The binder covers a mixed surface of a putative bacterial acyl-CoA N-acyltransferase, made up of one face of a helix and the strand and loop that lie beside it. The helix presents an aromatic ring, small nonpolar side chains and several charges, while the neighboring segment adds further hydrophobic surface. All structures and outcomes described here come from computational prediction, and none has been measured in an experiment.

The target sequence is: MEEQLETSPVAYSLIENKSDTAIGHIHFHPTFNDYTYEIGWVIHPDSQKKGYAFEAAKALMEHGFAKMNIQRIVATCQPENTASYQLMEKLGMRREGHFKQCIQRSNGEWCDEYFYAILKTEM

The starting binder is a nanobody with the sequence: QVQLQESGGGLVQPGGSLRLSCAASGDTDGIILSGWYRQSPGKQRELVATISYLGSTDHVYSVKGRFTISRENAKNAWYLQMNSLKPEDTGVYYCHAFTFDLEISWGQGTQVTVSS

Co-folded model of the target and the binder:
Amino acid sequence: MEEQLETSPVAYSLIENKSDTAIGHIHFHPTFNDYTYEIGWVIHPDSQKKGYAFEAAKALMEHGFAKMNIQRIVATCQPENTASYQLMEKLGMRREGHFKQCIQRSNGEWCDEYFYAILKTEM
Amino acid sequence: QVQLQESGGGLVQPGGSLRLSCAASGDTDGIILSGWYRQSPGKQRELVATISYLGSTDHVYSVKGRFTISRENAKNAWYLQMNSLKPEDTGVYYCHAFTFDLEISWGQGTQVTVSS
Repeated sequence: MEEQLETSPVAYSLIENKSDTAIGHIHFHPTFNDYTYEIGWVIHPDSQKKGYAFEAAKALMEHGFAKMNIQRIVATCQPENTASYQLMEKLGMRREGHFKQCIQRSNGEWCDEYFYAILKTEM
Repeated sequence: QVQLQESGGGLVQPGGSLRLSCAASGDTDGIILSGWYRQSPGKQRELVATISYLGSTDHVYSVKGRFTISRENAKNAWYLQMNSLKPEDTGVYYCHAFTFDLEISWGQGTQVTVSS
């Protein structure tokens, strides 16, 4: 199953090694301007990893707003990725857009994106 | 770099209690989430509990009501109070820290053995 493998540059991920595949992937980097950051993750199906992803994302967003001069955090996912946008909503993010046919996959298929955001004052 | 050292593991009878401690050193100002994982023989490492720098906690269902995570920010330390221990709680317990540069640091692990 293809996920959002090509949607964000990943400079770091949560640790994954031979003995520990329980930790998902998260990224957090500037986009649009110096005060807006994109957060993203690949959610592992294991419920324990989903719980850690939520806590890690929440902690990172709180730190970003409190210490990194961040005004706005954004995230995207495909509409079919229910787990991802439910996590965005659980984090308090709002859906600001549904971008139609905005990404072409390597197989030529055009895909939509949901666009979510949260402001410093909303957290 | 963050270095983590666990302590407080040991052998205990079912129904007993242990308190694990994790001491962090090095570049500790960047720690935003702390916690505990455990690993039973032949199983993957599993999350037990987390605590954020601001004090928000989460525990996996199997330990709710028996384990309590807490944090002393001034000491760069966090703790896992384990009560009503069961044989299935046996394993190696690892503390971990997640930092804002998206790295996870792990301790070396401390053995907890619950057996009669």

Residues are numbered sequentially along each chain, without an antibody numbering scheme. At the outset, binder residues I32 and L33 of CDR1 lie along the target helix, while Y37, L47, T50 and H96 gather around the target's Y52. From CDR3, F98 and F100 meet the helix, L102 reaches the strand, and I104 touches the target's I23. Each mutant is made from the working design, the best one so far, and compared with it.

S56R, in CDR2, is computed to be favorable. The serine only grazes the target's K58, whereas arginine lies against that lysine and forms salt bridges with E55 and E62. These glutamates sit two helical turns apart, and a long, positively charged side chain is well suited to reaching both. R56 enters the working design.

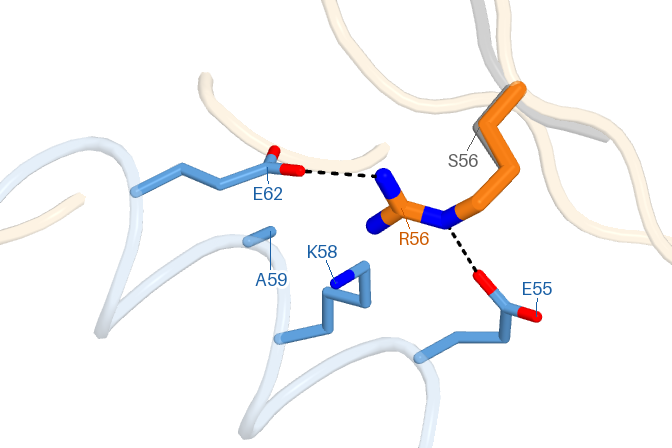
S56R is shown with the old side chain in gray, the new one in orange and target residues E55, K58, A59 and E62 in blue. Dashes in these pictures mark polar contacts in a single prediction; a bond that most other predictions lack is treated as absent in the text.

With F100Y, in CDR3, predicted affinity rises. Both rings rest against the target's H63, and the binder settles into a somewhat different position. The added hydroxyl may suit the surroundings of a polar histidine, but it makes no identified hydrogen bond, so the contacts leave the gain unexplained. Y100 is kept.

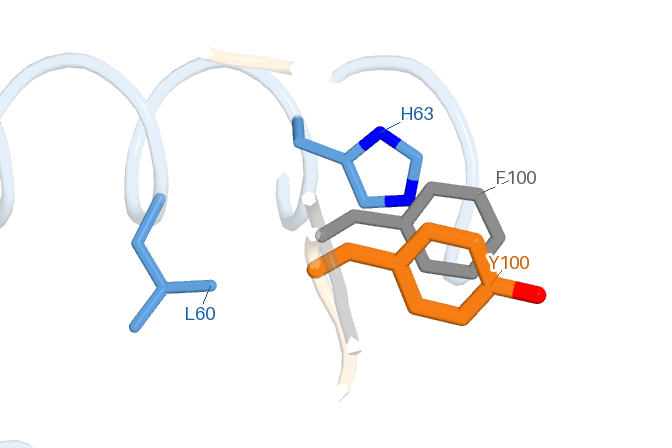
F100Y is shown near target residues L60 and H63.

I104F, also in CDR3, is disfavored by the calculation. The phenylalanine reaches the target's Y52 but gives up the isoleucine's contact with I23, and the binder's L102 loses touch with the target's Y12. In this setting, the new aromatic contact apparently does not repay those losses, and I104 stays.

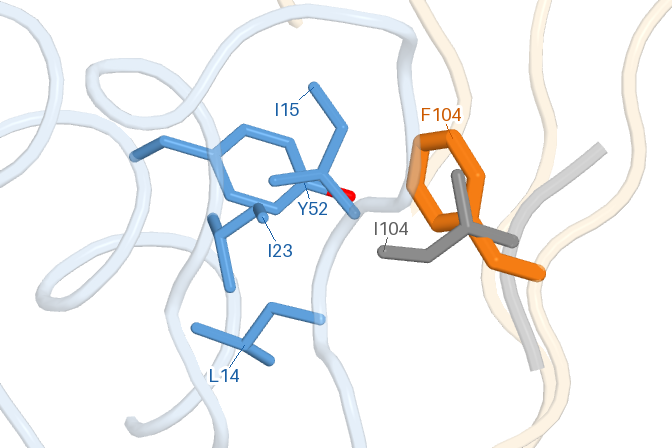
I104F is shown with target residues L14, I15, I23 and Y52.

I32P+T50R+R56Q is predicted to be strongly deleterious. The model can no longer place the binder with confidence, so the new contacts are unknown. Proline constrains the backbone where I32 meets the target's A59, L60 and H63, arginine brings bulk and charge beside Y52, and glutamine lacks the charge that pairs with E55 and E62. Any of these could be responsible, and none is retained.

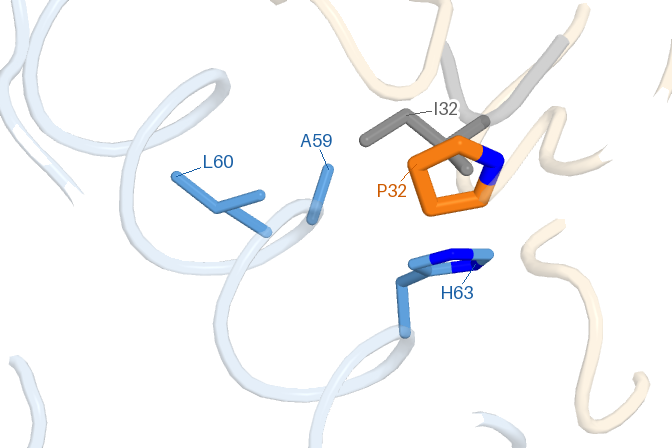
The I32P edit is shown with target residues A59, L60 and H63.

Predicted affinity falls sharply with I32L+R56H+Y100R. Again no reliable binding geometry emerges. Leucine changes the branching of a side chain lying against the helix, histidine is too short and too weakly charged to stand in for R56, and arginine replaces the ring that meets the target's H63. Their separate effects cannot be distinguished, and the mutant is set aside.

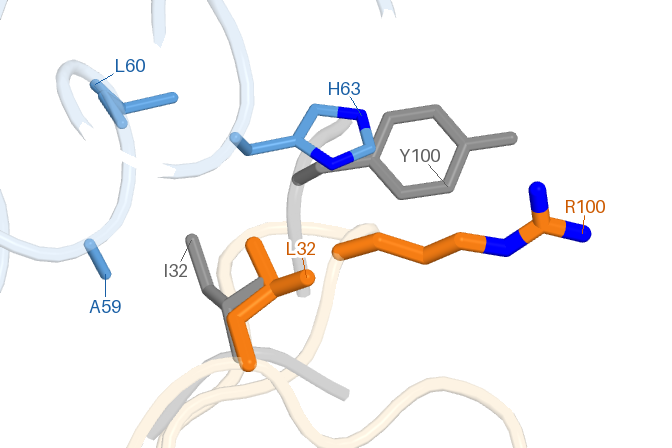
I32L and Y100R are shown with target residues A59, L60 and H63.

E103Q, in CDR3, is predicted to be neutral. The glutamate has no persistent partner on the target, and the glutamine merely brushes I15, while the binder's L102 loses a contact with the target's I26. The negative charge seems to matter little here, and the working design keeps E103.

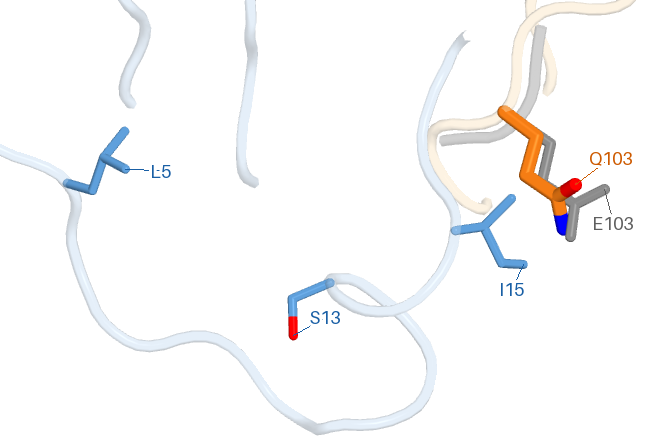
E103Q is shown near target residues L5, S13 and I15.

D101R leaves predicted affinity essentially unchanged. Neither side chain at this CDR3 position engages the target consistently, which probably explains why even a reversal of charge is tolerated. The edit is not carried forward.

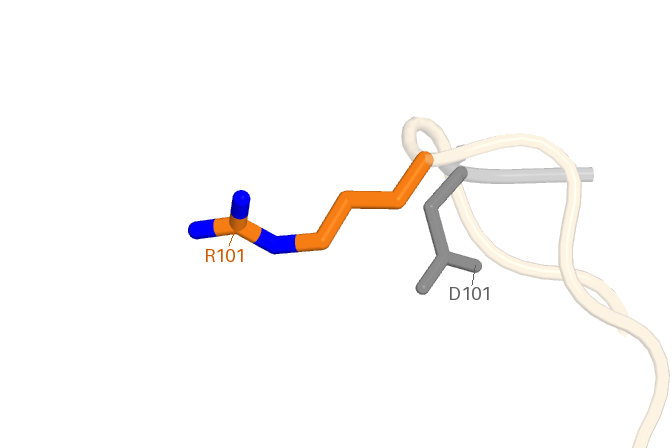
D101R is shown with no target residue close enough to be drawn.

G30S+I32V+I104F is favored by the calculation. Position 30, in CDR1, stays clear of the target before and after. The smaller V32 keeps the target's A59 and H63 but releases L60, and the binder repositions so that its F98 now meets L60. F104 this time touches both I23 and Y52, and framework residue W106 joins it on I23, although L102 loses the target's Y12 and I26. Since I104F alone was computed to be unfavorable, its effect may depend on the accompanying edits, but this comparison cannot divide the credit. All three enter the working design.

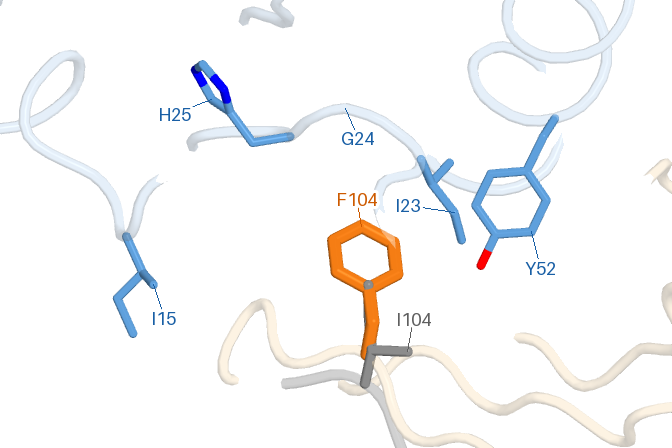
The I104F edit is shown with target residues I15, I23, G24, H25 and Y52.

The reversion V32I is computed to be strongly unfavorable. Isoleucine regains the target's L60 while keeping A59 and H63, and the binder's T50 picks up E55, so lost contacts do not account for the result. One inference is that the extra carbon hinders the close fit available to a binder carrying S30 and F104. Valine, whose contribution in this background is now isolated, stays.

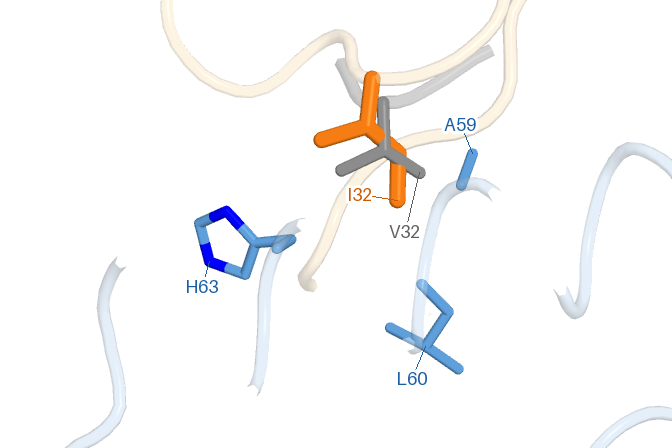
V32I is shown with target residues A59, L60 and H63.

For L54N+R56D+F104V, predicted affinity falls steeply. In CDR2, N54 trades the leucine's nonpolar contact with the target's E62 for a hydrogen bond, while D56 abolishes the salt bridges and sets a negative charge near that same glutamate. V104 retains I23 but no longer reaches Y52, and the binder moves on the surface. Charge repulsion is a plausible cause, though it is not tested separately. The working design is unchanged.

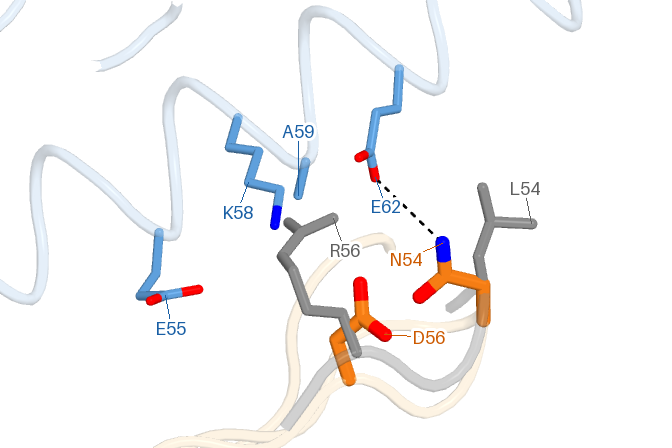
R56D and L54N are shown with target residues E55, K58, A59 and E62.

H96M, at the base of CDR3, is strongly disfavored by the calculation. In the working design, the histidine both lies against the target's Y52 and hydrogen-bonds to it; with methionine, the position of the whole binder becomes uncertain. A flexible, nonpolar chain probably cannot replace a ring that supplies both shape and a polar partner. H96 is retained.

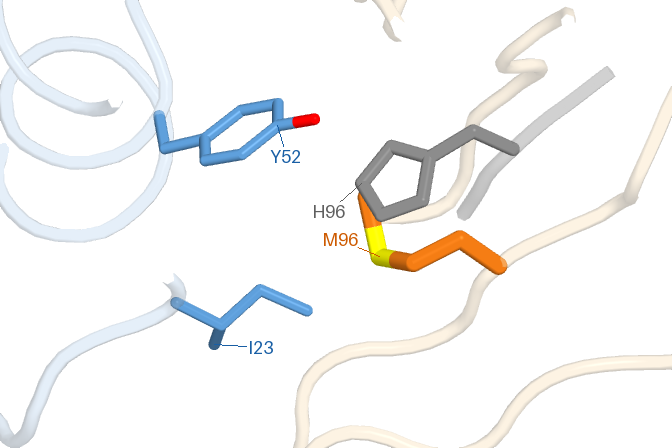
H96M is shown with target residues I23 and Y52.

Y100G is predicted to be highly deleterious. It removes the ring that covers the target's H63, and the model finds no dependable arrangement of the complex. Glycine also makes CDR3 more flexible, so lost surface and a looser loop may both contribute. The tyrosine stays.

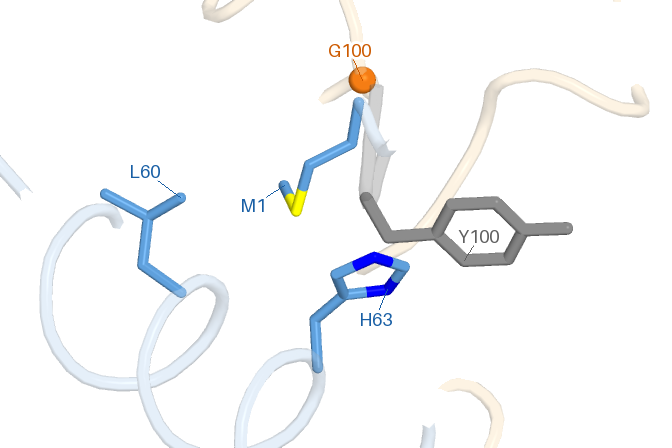
Y100G is shown with target residues M1, L60 and H63.

V32L brings a large fall in predicted affinity. Valine sits against the target's A59 and H63, but the leucine mutant cannot be positioned reliably. Together with V32I, this suggests that the site has little room for anything larger than valine in the present arrangement. V32 is kept.

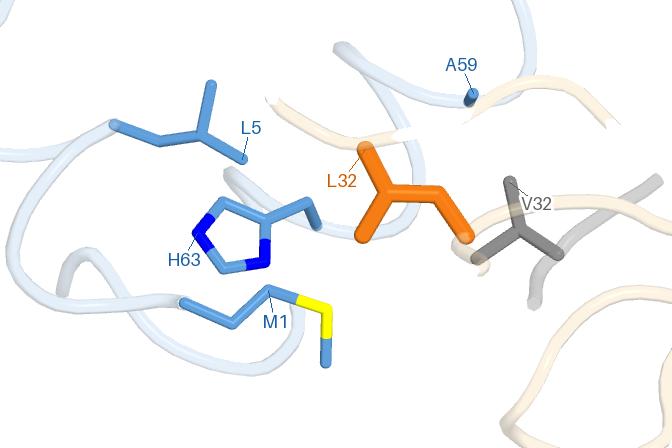
V32L is shown with target residues M1, L5, A59 and H63.

Y100F+D101L+F104L is computed to be markedly unfavorable. F100 still meets the target's H63, and L101, like the aspartate, stays off the interface. L104 holds I23 but not Y52, and the binder's W106 also comes away from I23. Thinner packing around I23 and the reversal of the earlier F100Y gain are both possible causes, and none of the edits is adopted.

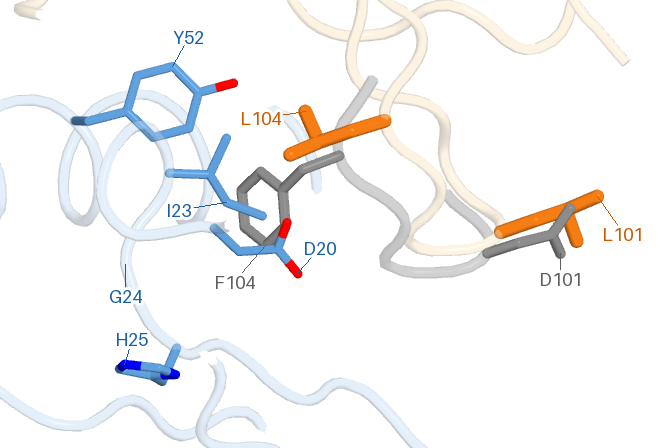
F104L and D101L are shown with target residues D20, I23, G24, H25 and Y52.

The calculation heavily disfavors V32I+R56S+F104I. I32 again reaches the target's L60, S56 only skims E55 and K58 without forming salt bridges, and I104 touches I23 but not Y52. V32I already carries a large predicted penalty alone, so this result says little about the other edits. The working design stands.

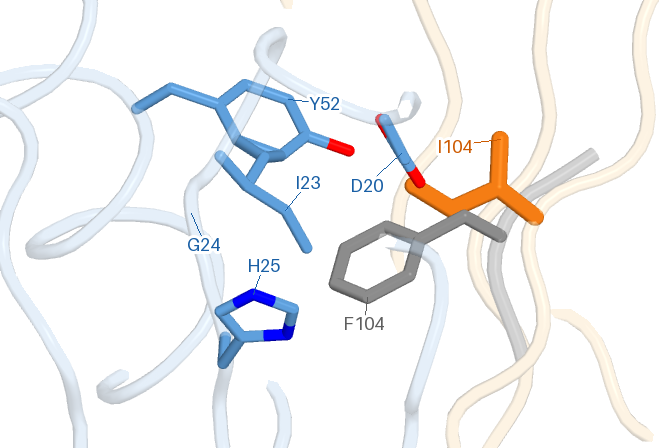
The F104I edit is shown with target residues D20, I23, G24, H25 and Y52.

L33A, in CDR1, is predicted to be severely deleterious. The leucine spans the target's Y52, E55, A56 and A59, and with alanine the model loses confidence in how the proteins meet. The small target alanines probably leave a shallow hollow that leucine fills and a methyl group cannot. L33 is retained.

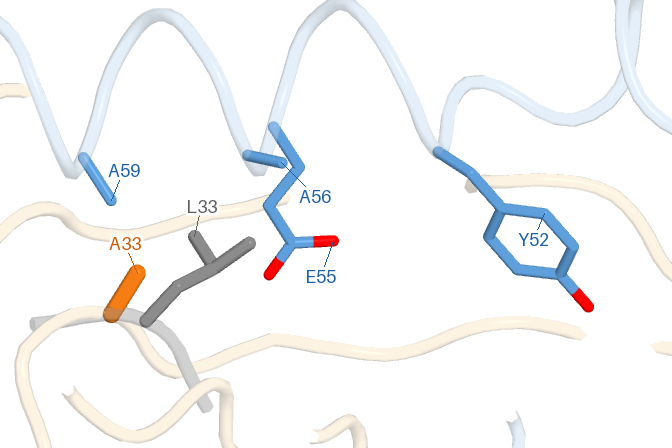
L33A is shown with target residues Y52, E55, A56 and A59.

The best design overall is therefore G30S+I32V+S56R+F100Y+I104F. Its predicted binding is far better than that of the starting nanobody, although the modelled interface is only moderately confident.

Its sequence is: QVQLQESGGGLVQPGGSLRLSCAASGDTDSIVLSGWYRQSPGKQRELVATISYLGRTDHVYSVKGRFTISRENAKNAWYLQMNSLKPEDTGVYYCHAFTYDLEFSWGQGTQVTVSS

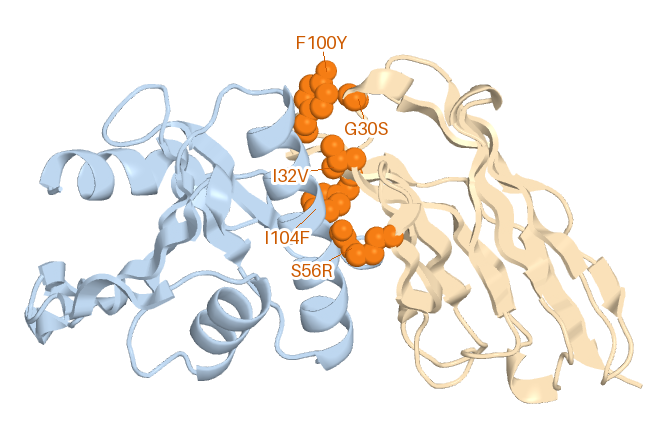
The final complex is shown with the target in pale blue, the binder in pale orange and the side chains that differ from the start as orange spheres.

The predictions favor a binder that fits the target helix closely, with leucine at position 33 over A56 and A59, a compact valine at 32 beside A59 and H63, and a ring at 100, preferably tyrosine, against H63. The target's Y52 is best served by histidine at binder position 96, which offers both packing and a hydrogen bond, while E55 and E62 call for a long positive side chain such as arginine at 56. Phenylalanine at 104 links the target's I23 and Y52, but is favored only in the company of S30 and V32. Binder residues F98 and L102 extend the nonpolar contact to L60 and the strand, although neither is tested by an edit, and the charge changes tried at 101 and 103 make little difference. The calculations argue against enlarging V32, truncating L33 or Y100, and replacing H96 with methionine. Less directly, because the evidence comes from combined edits, they also caution against a negative charge at 56 and against smaller side chains at 104 once S30 and V32 are in place.